The target is an N-acetyltransferase from Chloroflexota.

Target sequence: MFALTTEKLILKSLQDKDANALLAYRAEPSVVKFQLWHPKRPSDAHAFIQSAKFEGEPKMGRWNQFGIFWLKTNQLIGDIGVSLVDAQQAEIGYTIDPHWQRRGLAKTAVSRLLTYLFNERHIHRVIANADSENVASIALLQKMGFRQEGHFIESFNVNDIWHDEVQYALLNREWQALQRETAVYK

Starting binder sequence: MSREEYMAILDFLQRRLRRAQFFLEILRHMDQDDEEIQRQIKETEEQIEVLQELIREVQRKMLN

Here is the predicted structure of the unmutated complex.
Amino acid sequence: MFALTTEKLILKSLQDKDANALLAYRAEPSVVKFQLWHPKRPSDAHAFIQSAKFEGEPKMGRWNQFGIFWLKTNQLIGDIGVSLVDAQQAEIGYTIDPHWQRRGLAKTAVSRLLTYLFNERHIHRVIANADSENVASIALLQKMGFRQEGHFIESFNVNDIWHDEVQYALLNREWQALQRETAVYK
Amino acid sequence: MSREEYMAILDFLQRRLRRAQFFLEILRHMDQDDEEIQRQIKETEEQIEVLQELIREVQRKMLN
């Protein structure tokens, strides 16, 4: 099975057996308030997994959802999706279980995926979007070197409430420059 | 309107289309006898049609 590994995490395709764990954190109020998908039962999570699971490397023309697993226990702690928009561009999105947040794990998972996209898939540009009020997600994107390229006022409707959306992007050369600056001991 | 402005609009519309298409795929794996699911499917299909028409319009204007 295709996997992306770090010291603490394994990123690999979500599978049907992950449905209950996925539901547990995706149904949290703090998560659902920024998203269209509001799962309520295991069959909702199975539907998501059926739509986004993949074999081998991520495929073009669809979303591919990695589960983020804690290496020591194999516990699902979040998920991260990638859509290969074309040969040169990708869009990503991620969700971390609130109980696992603020431990640097989101940064670790996103960083591992970016390394794959930029160094192995030779992607030129990665896009990430967030609700303008999702301060935690925006802070992480900024910390990773993403630049805001757009702010779309009241562009997204959830339960009859209009939300602003912000678009962030990162270029391959920008990622490489950041890696050189932080790789003092290389 | 400049080419850069049309490209920004096109990028936004195509991103919205990709997300709507993904959401529709999820809905089609859910309980098809559920009236709320069927309502959301219809709404999402309508959104996709509107987005596709807007994309075609922007593309047409970029050629002129």
């Amino acid at each position: 099975m295709f996997a992306l590994t770090t010291e603490k995490l394994i990123l690999k395709s979500l599978q049907d057996k992950d449905a209950n764990a996925l539901l547990a954190y995706r149904a949290e109020p703090s998560v659902v308030k920024f998203q269209l998908w509001h799962p309520k039962r295991p069959s909702d999570a199975h539907a998501f997994i059926q739509s986004a699971k993949f074999e081998g490397e991520p495929k073009m023309g669809r979303w591919n959802q990695f589960g983020i697993f804690w290496l020591k226990t194999n516990q699902l702690i979040g998920d991260i999706g990638v859509s290969l928009v074309d040969a040169q561009q990708a869009e990503i999105g991620y969700t971390i279980d609130p109980h696992w947040q603020r431990r640097g794990l989101a940064k670790t998972a996103v960083s591992r995926l970016l390394t794959y996209l930029f160094n192995e898939r030779h992607i030129h540009r990665v896009i990430a979007n967030a609700d303008s009020e999702n301060v935690a997600s925006i802070a992480l994107l900024q910390k990773m070197g993403f630049r805001q390229e757009g702010h779309f006022i009241e562009s997204f409707n959830v339960n009859d409430i209009w939300h602003d959306e912000v678009q962030y992007a990162l270029l391959n050369r920008e990622w490489q420059a950041l890696q050189r600056e932080t790789a003092v001991y290389k | 309107m400049s080419r850069e402005e049309y490209m920004a609009i096109l990028d936004f519309l195509q991103r919205r289309l990709r997300r709507a298409q993904f959401f529709l795929e999820i809905l089609r794996h859910m309980d098809q006898d559920d009236e709320e699911i069927q309502r959301q499917i219809k709404e999402t299909e309508e959104q996709i049609e509107v987005l596709q028409e807007l994309i075609r319009e922007v593309q047409r204007k970029m050629l002129n």

All structures and effects on binding described here are computed predictions, not measurements.

## Variant 1: R15E

For binding to the target, R15E is predicted to be harmful. R15, on the binder's first helix, lies against target E91 and N129, forms a salt bridge with E165 and hydrogen-bonds to Q167. The variant cannot be placed reliably, but reversing the charge beside these acidic strand residues probably turns attraction into repulsion. The starting design remains the current lead.

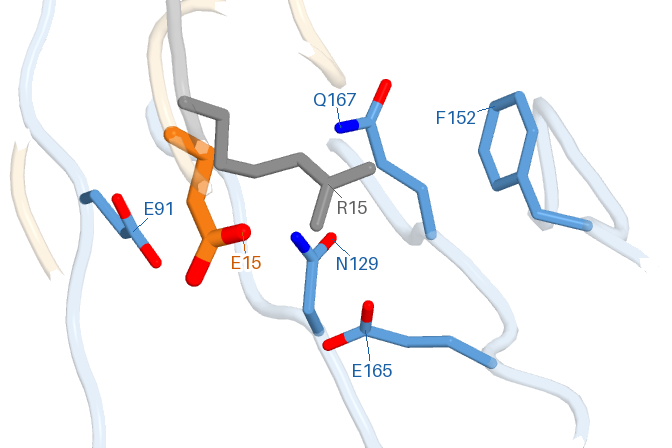
R15E near target E91, N129, E165 and Q167, with the old side chain gray, the new one orange and target residues blue. These views use one predicted model apiece and draw its polar contacts as dashes; the discussion ignores those that don't recur across predictions.

## Variant 2: R16E+F23Y

The R16E+F23Y variant is predicted to engage the target much less strongly than the current lead. In the lead, binder R16 hydrogen-bonds to the backbone of target S155, and binder F23 rests against target W37. The variant has no dependable binding geometry. A new carboxylate near target E165 may be unfavorable, but the two swaps cannot be judged separately.

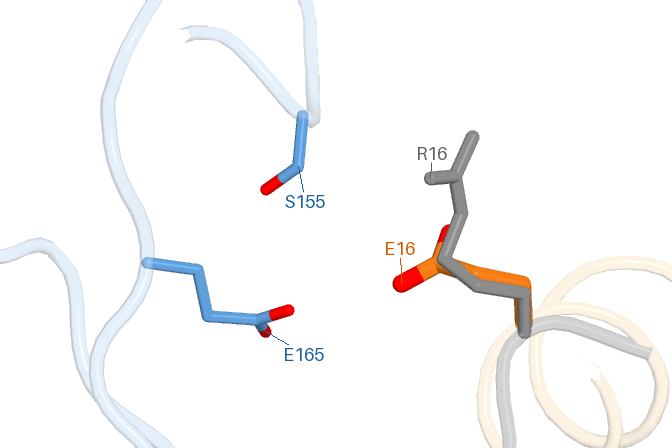
R16E with target S155 and E165.

## Variant 3: H29M

With H29M in place, the modelled binder falls far short of the current lead. H29, at the end of the binder's first helix, sits against A47 and Q50 of a target helix and hydrogen-bonds to S51. The variant's placement is uncertain. Methionine offers bulk but little hydrogen-bonding ability, so the site may need a polar partner for the serine.

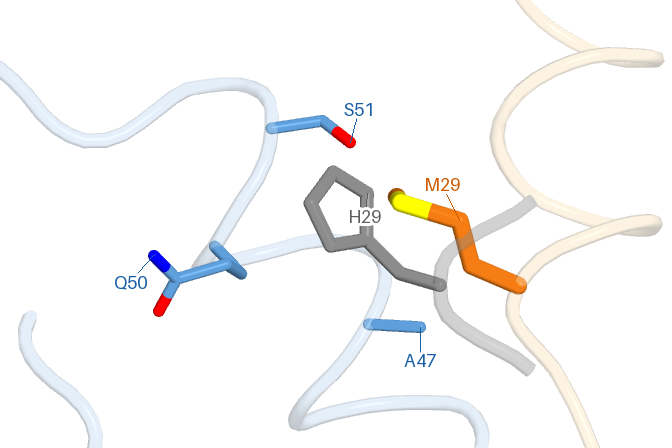
H29M with target A47, Q50 and S51.

## Variant 4: R16L

In the presence of R16L, predicted binding appears essentially unaffected. Leucine gives up the hydrogen bond to the target S155 backbone and only grazes E165. That bond therefore seems dispensable, as does a positive charge at binder position 16. The lead keeps R16.

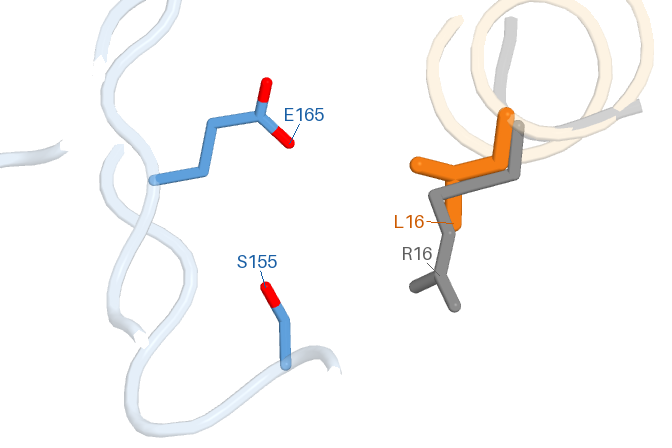
R16L with target S155 and E165.

## Variant 5: R18K+E25N

For binding to the target, R18K+E25N is expected to be detrimental. Binder R18 lies against target V85 and forms a salt bridge with E91, while binder E25 contacts target S51 and hydrogen-bonds to it through its own backbone. No reliable arrangement emerges for the variant. Lysine keeps the charge but may lack the reach and flat guanidinium group of arginine; the loss could equally come from E25N.

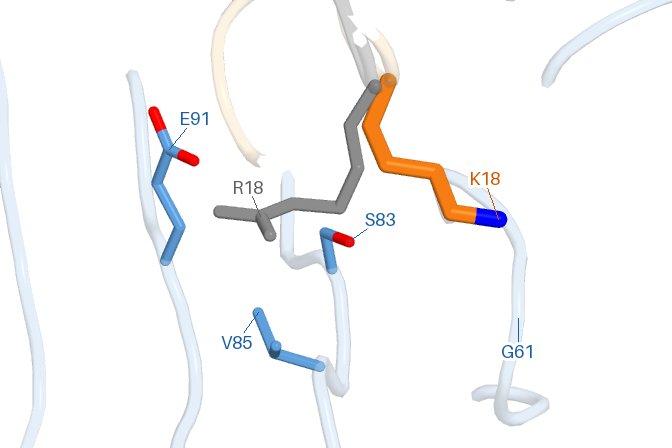
R18K with target S83, V85 and E91.

## Variant 6: D11E

The D11E variant is predicted to engage the target more strongly than the current lead. D11, early in the binder's first helix, only brushes target strand residues R125 and Q167. Glutamate forms a salt bridge with R125 and a hydrogen bond to Q167, suggesting that the extra methylene brings the same charge within reach. This variant becomes the lead.

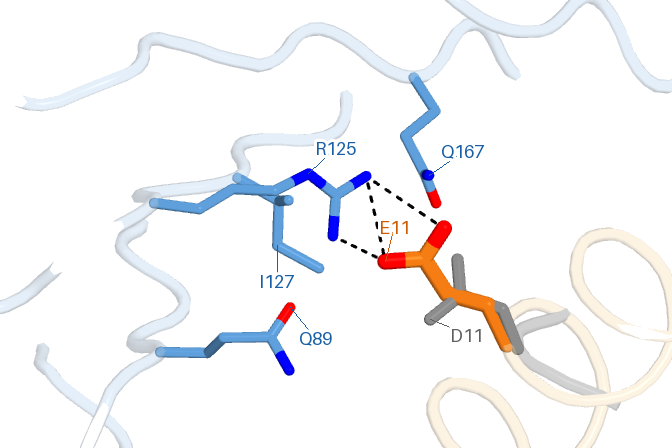
D11E with target Q89, R125, I127 and Q167.

## Variant 7: R19Q+E25H

With R19Q+E25H in place, the binder is predicted to underperform the current lead. Binder Q19 loses the arginine's salt bridge to target E165 and makes only marginal contact with it and E91. Binder H25 adds a hydrogen bond to target S51, but binder H29 loses its own bond to that serine. Either loss could contribute, and neither swap is kept.

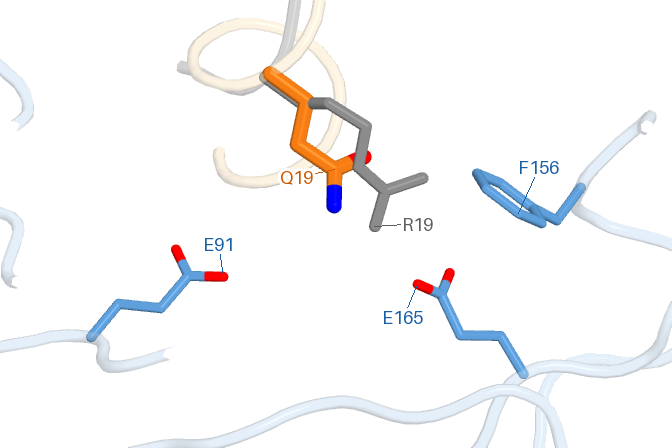
R19Q with target E91, F156 and E165.

## Variant 8: F22Y

In the presence of F22Y, predicted binding is greatly diminished. Binder F22 nestles among F48, S51 and A52 of the target helix and the loop residue W63. The tyrosine variant cannot be positioned with confidence. Since only a hydroxyl is added, this largely nonpolar pocket probably lacks either the room or a hydrogen-bonding partner for it.

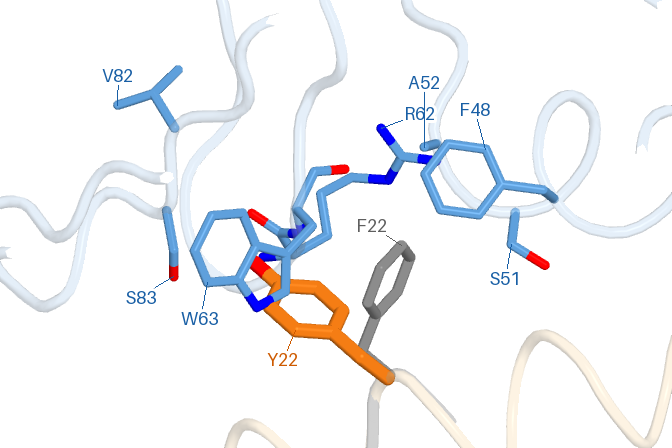
F22Y, laid onto the earlier design's pose, with target F48, S51, A52 and W63.

## Variant 9: F22H

For binding to the target, F22H is predicted to be unfavorable. Histidine still touches target W63 and hydrogen-bonds to S51, but loses contact with F48 and A52. Elsewhere, binder H29 loses its bond to target S51, while binder F12 gains contact with target S155. A smaller, polar ring seems to fill the pocket poorly, and the lead keeps F22.

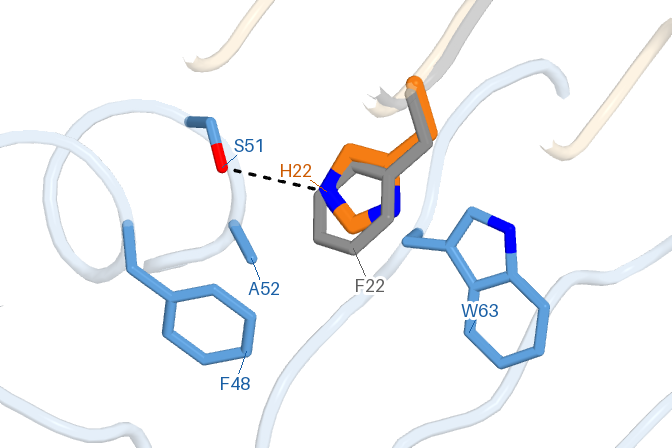
F22H with target F48, S51, A52 and W63.

## Variant 10: R19F+E25R

The R19F+E25R variant is expected to engage the target less strongly than the current lead. Binder F19 trades the salt bridge to target E165 for nonpolar contact with L36. Binder R25 adds a hydrogen bond to the backbone of target S51 but brings its positive charge close to R62. Binder F12 again gains contact with target S155. Repulsion at position 25 or lost polar pairing at 19 may outweigh these gains.

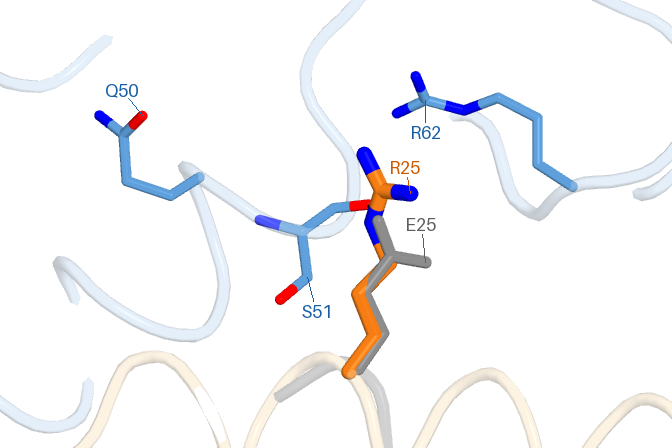
E25R with target Q50, S51 and R62.

## Variant 11: F23Q+E25D

With F23Q+E25D in place, the binder is predicted to outbind the current lead. Binder F23 touches target L36 in the lead, whereas Q23 has no persistent partner. Binder D25 keeps the existing contacts with target S51 and adds a side-chain hydrogen bond to it. The shorter acid may suit the serine better, and an aromatic ring at 23 appears unnecessary, although neither swap is isolated. Both are carried forward.

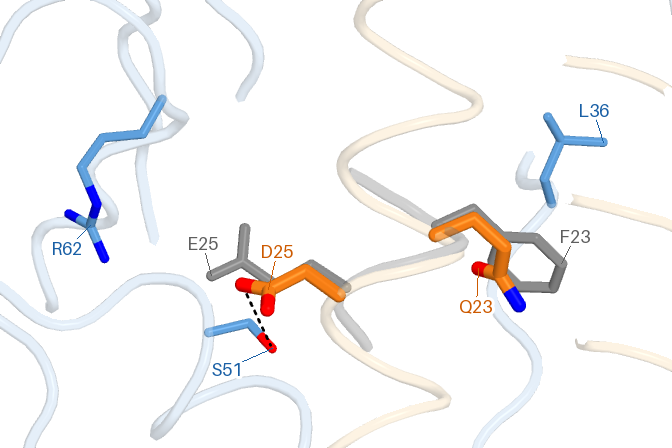
E25D and F23Q with target L36, S51 and R62.

## Variant 12: R16K+H29N

In the presence of R16K+H29N, predicted binding is about unchanged. Binder K16 keeps the bond to the target S155 backbone and adds a salt bridge with E165. Binder N29 reproduces the histidine's contacts with target A47, Q50 and S51, although binder D25 no longer sits snugly against S51. Set beside H29M, this supports a need for hydrogen bonding at 29, though offsetting effects of the two swaps remain possible. The lead stays as it is.

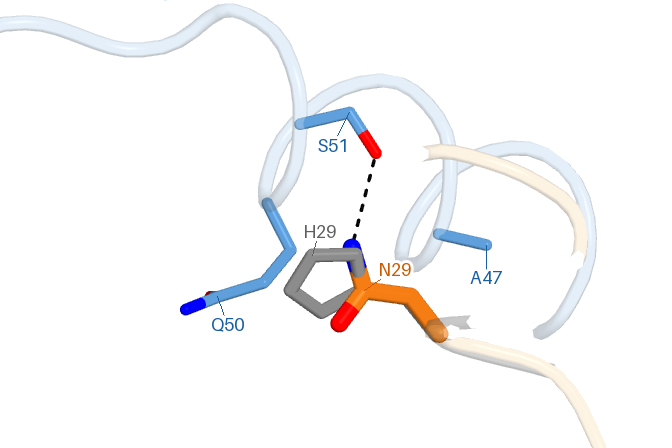
H29N with target A47, Q50 and S51.

## Variant 13: Q23L

For binding to the target, Q23L is predicted to be harmful. Neither side chain makes lasting contact with the target, and the only change is that M30, in the binder loop after the first helix, gains contact with target D44. The contacts do not explain the loss, and Q23 is retained.

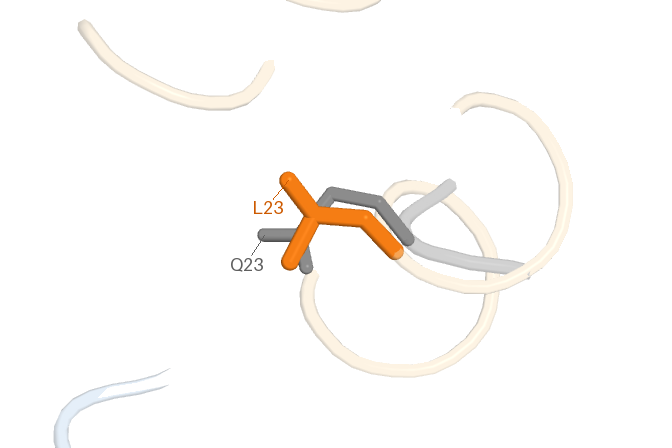
Q23L, with no target residue close enough to be drawn.

## Variant 14: R15L+R18N

The R15L+R18N variant is predicted to engage the target more weakly than the current lead. Binder L15 lies against target E91 and I127 but loses the salt bridge to E165 and the hydrogen bonds to N129 and Q167. Binder N18 gives up target V85 and the E91 salt bridge, only skimming W63 and S83. Nonpolar contact seems a poor replacement for long cationic side chains on these strands, though each swap's share is unknown.

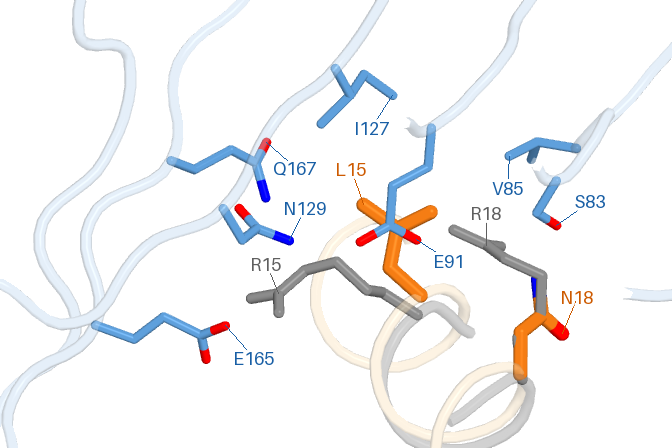
R15L and R18N with target V85, E91, I127, N129, E165 and Q167.

## Variant 15: R16N+I26A

With R16N+I26A in place, the modelled binder performs far below the current lead. In the lead, binder R16 bonds to the target S155 backbone, while binder I26 covers target A47 and F48 and hydrogen-bonds to S51 through its backbone. The variant's binding geometry is unresolved. Because position 16 tolerates leucine, lost hydrophobic bulk at 26 is the likelier cause, but it is not tested alone.

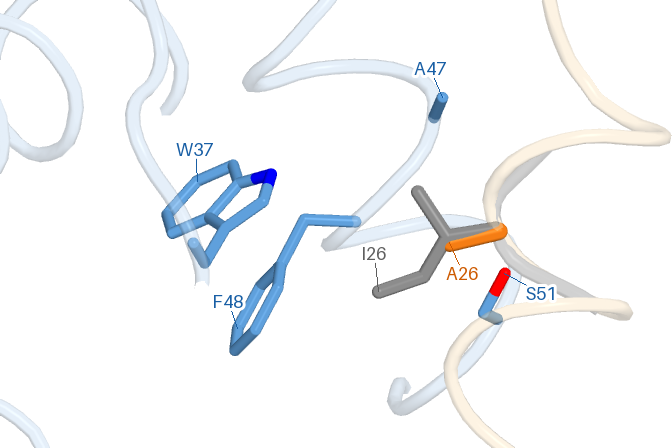
I26A, laid onto the earlier design's pose, with target W37, A47, F48 and S51.

## Variant 16: E11Q+R16E

In the presence of E11Q+R16E, predicted binding is sharply reduced. Binder Q11 loses the salt bridge to target R125 and the hydrogen bond to Q167. Binder E16 loses the bond to target S155 and places a negative charge near E165. Binder R15 also loses its contact with target E91 and its bond to Q167. Lost attraction and added repulsion probably act together; both variants carrying R16E fare much worse, though each includes another swap.

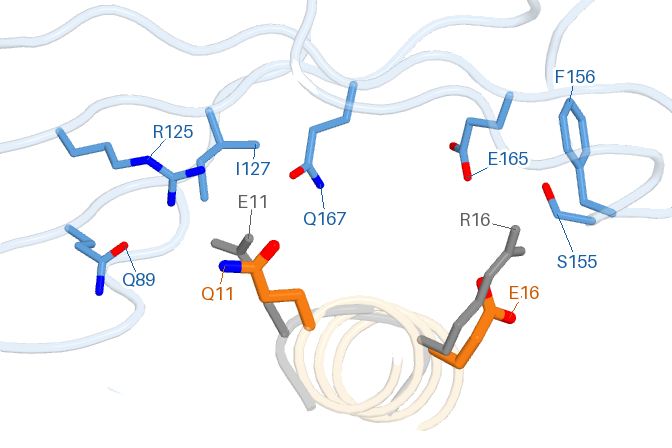
E11Q and R16E with target R125, S155, E165 and Q167.

## Variant 17: R16K+R19H

For binding to the target, R16K+R19H is predicted to be beneficial. Binder H19 gives up the arginine's contacts with target L36 and E165, instead lying against W63 and E91 and hydrogen-bonding to E91. Binder K16 keeps the bond to the target S155 backbone and forms a salt bridge with E165. The swaps may be complementary, with lysine taking over E165 as histidine finds new partners, but neither can be credited alone. This variant becomes the lead.

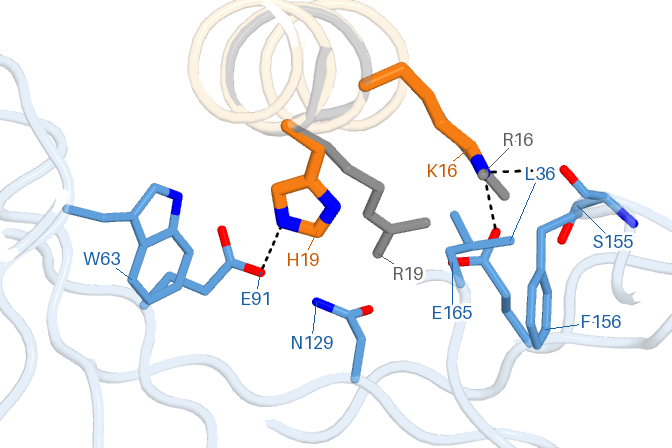
R19H and R16K with target W63, E91, S155 and E165.

## Variant 18: I9L+F12Y

The I9L+F12Y variant is predicted to engage the target about as strongly as the current lead. Binder position 9 has no stable target contact with either side chain, and binder Y12 rests on target F152 and S155 just as F12 does. This site apparently accommodates a hydroxyl, unlike the pocket around binder F22. Neither swap is adopted.

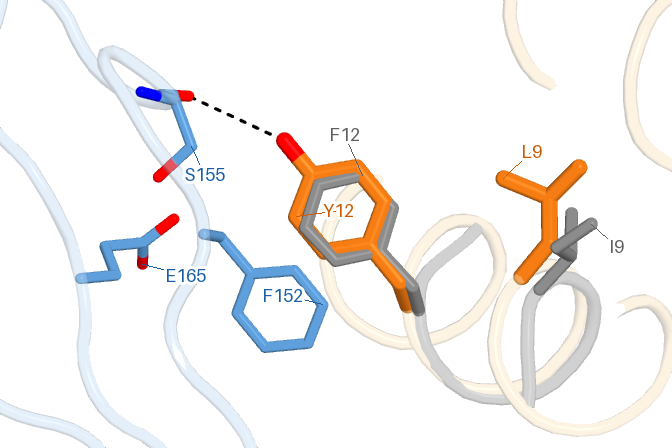
F12Y and I9L with target F152, S155 and E165.

## Final design and target preferences

The best design overall is variant 17, which carries D11E+R16K+R19H+F23Q+E25D relative to the start. It is predicted to bind far better than the starting design, and its interface is modelled with confidence.

Final binder sequence: MSREEYMAILEFLQRKLRHAQFQLDILRHMDQDDEEIQRQIKETEEQIEVLQELIREVQRKMLN

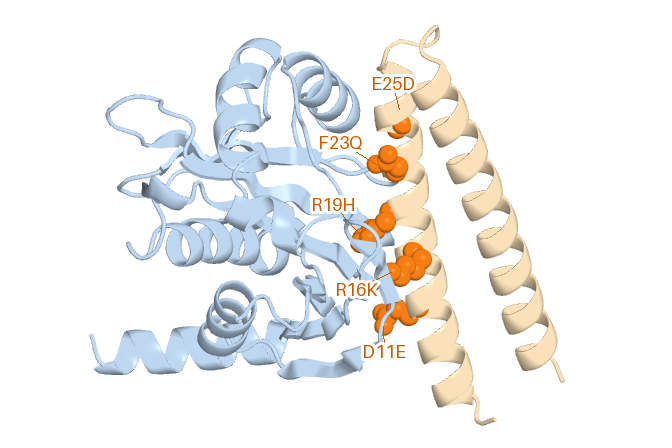
The final complex, with the target pale blue, the binder pale orange and side chains that differ from the start as orange spheres.

The predictions favor a binder helix that spans two different target surfaces. Against the target's strands, they favor complementary charges of sufficient length: glutamate at binder position 11 for target R125 and Q167, and arginines at 15 and 18 for the region around target E91 and E165. Lysine at 16 and histidine at 19 do well as a pair, meeting target E165 and E91 respectively. Either phenylalanine or tyrosine at 12 can cover target F152.

Against the target's helix, they favor phenylalanine at binder position 22, in the pocket formed by target F48, A52 and W63, and probably a bulky aliphatic residue at 26. Target S51 is well served by aspartate at 25 and a hydrogen-bonding side chain at 29, either histidine or apparently asparagine. Glutamine is preferred to leucine at 23, for reasons the contacts do not reveal.

The predictions argue against acids at binder positions 15 and 16, tyrosine or histidine at 22, and methionine at 29. On the weaker evidence of paired swaps, they also disfavor removing the charge at 11, shortening the side chain at 18 or 26, and placing arginine at 25 near target R62.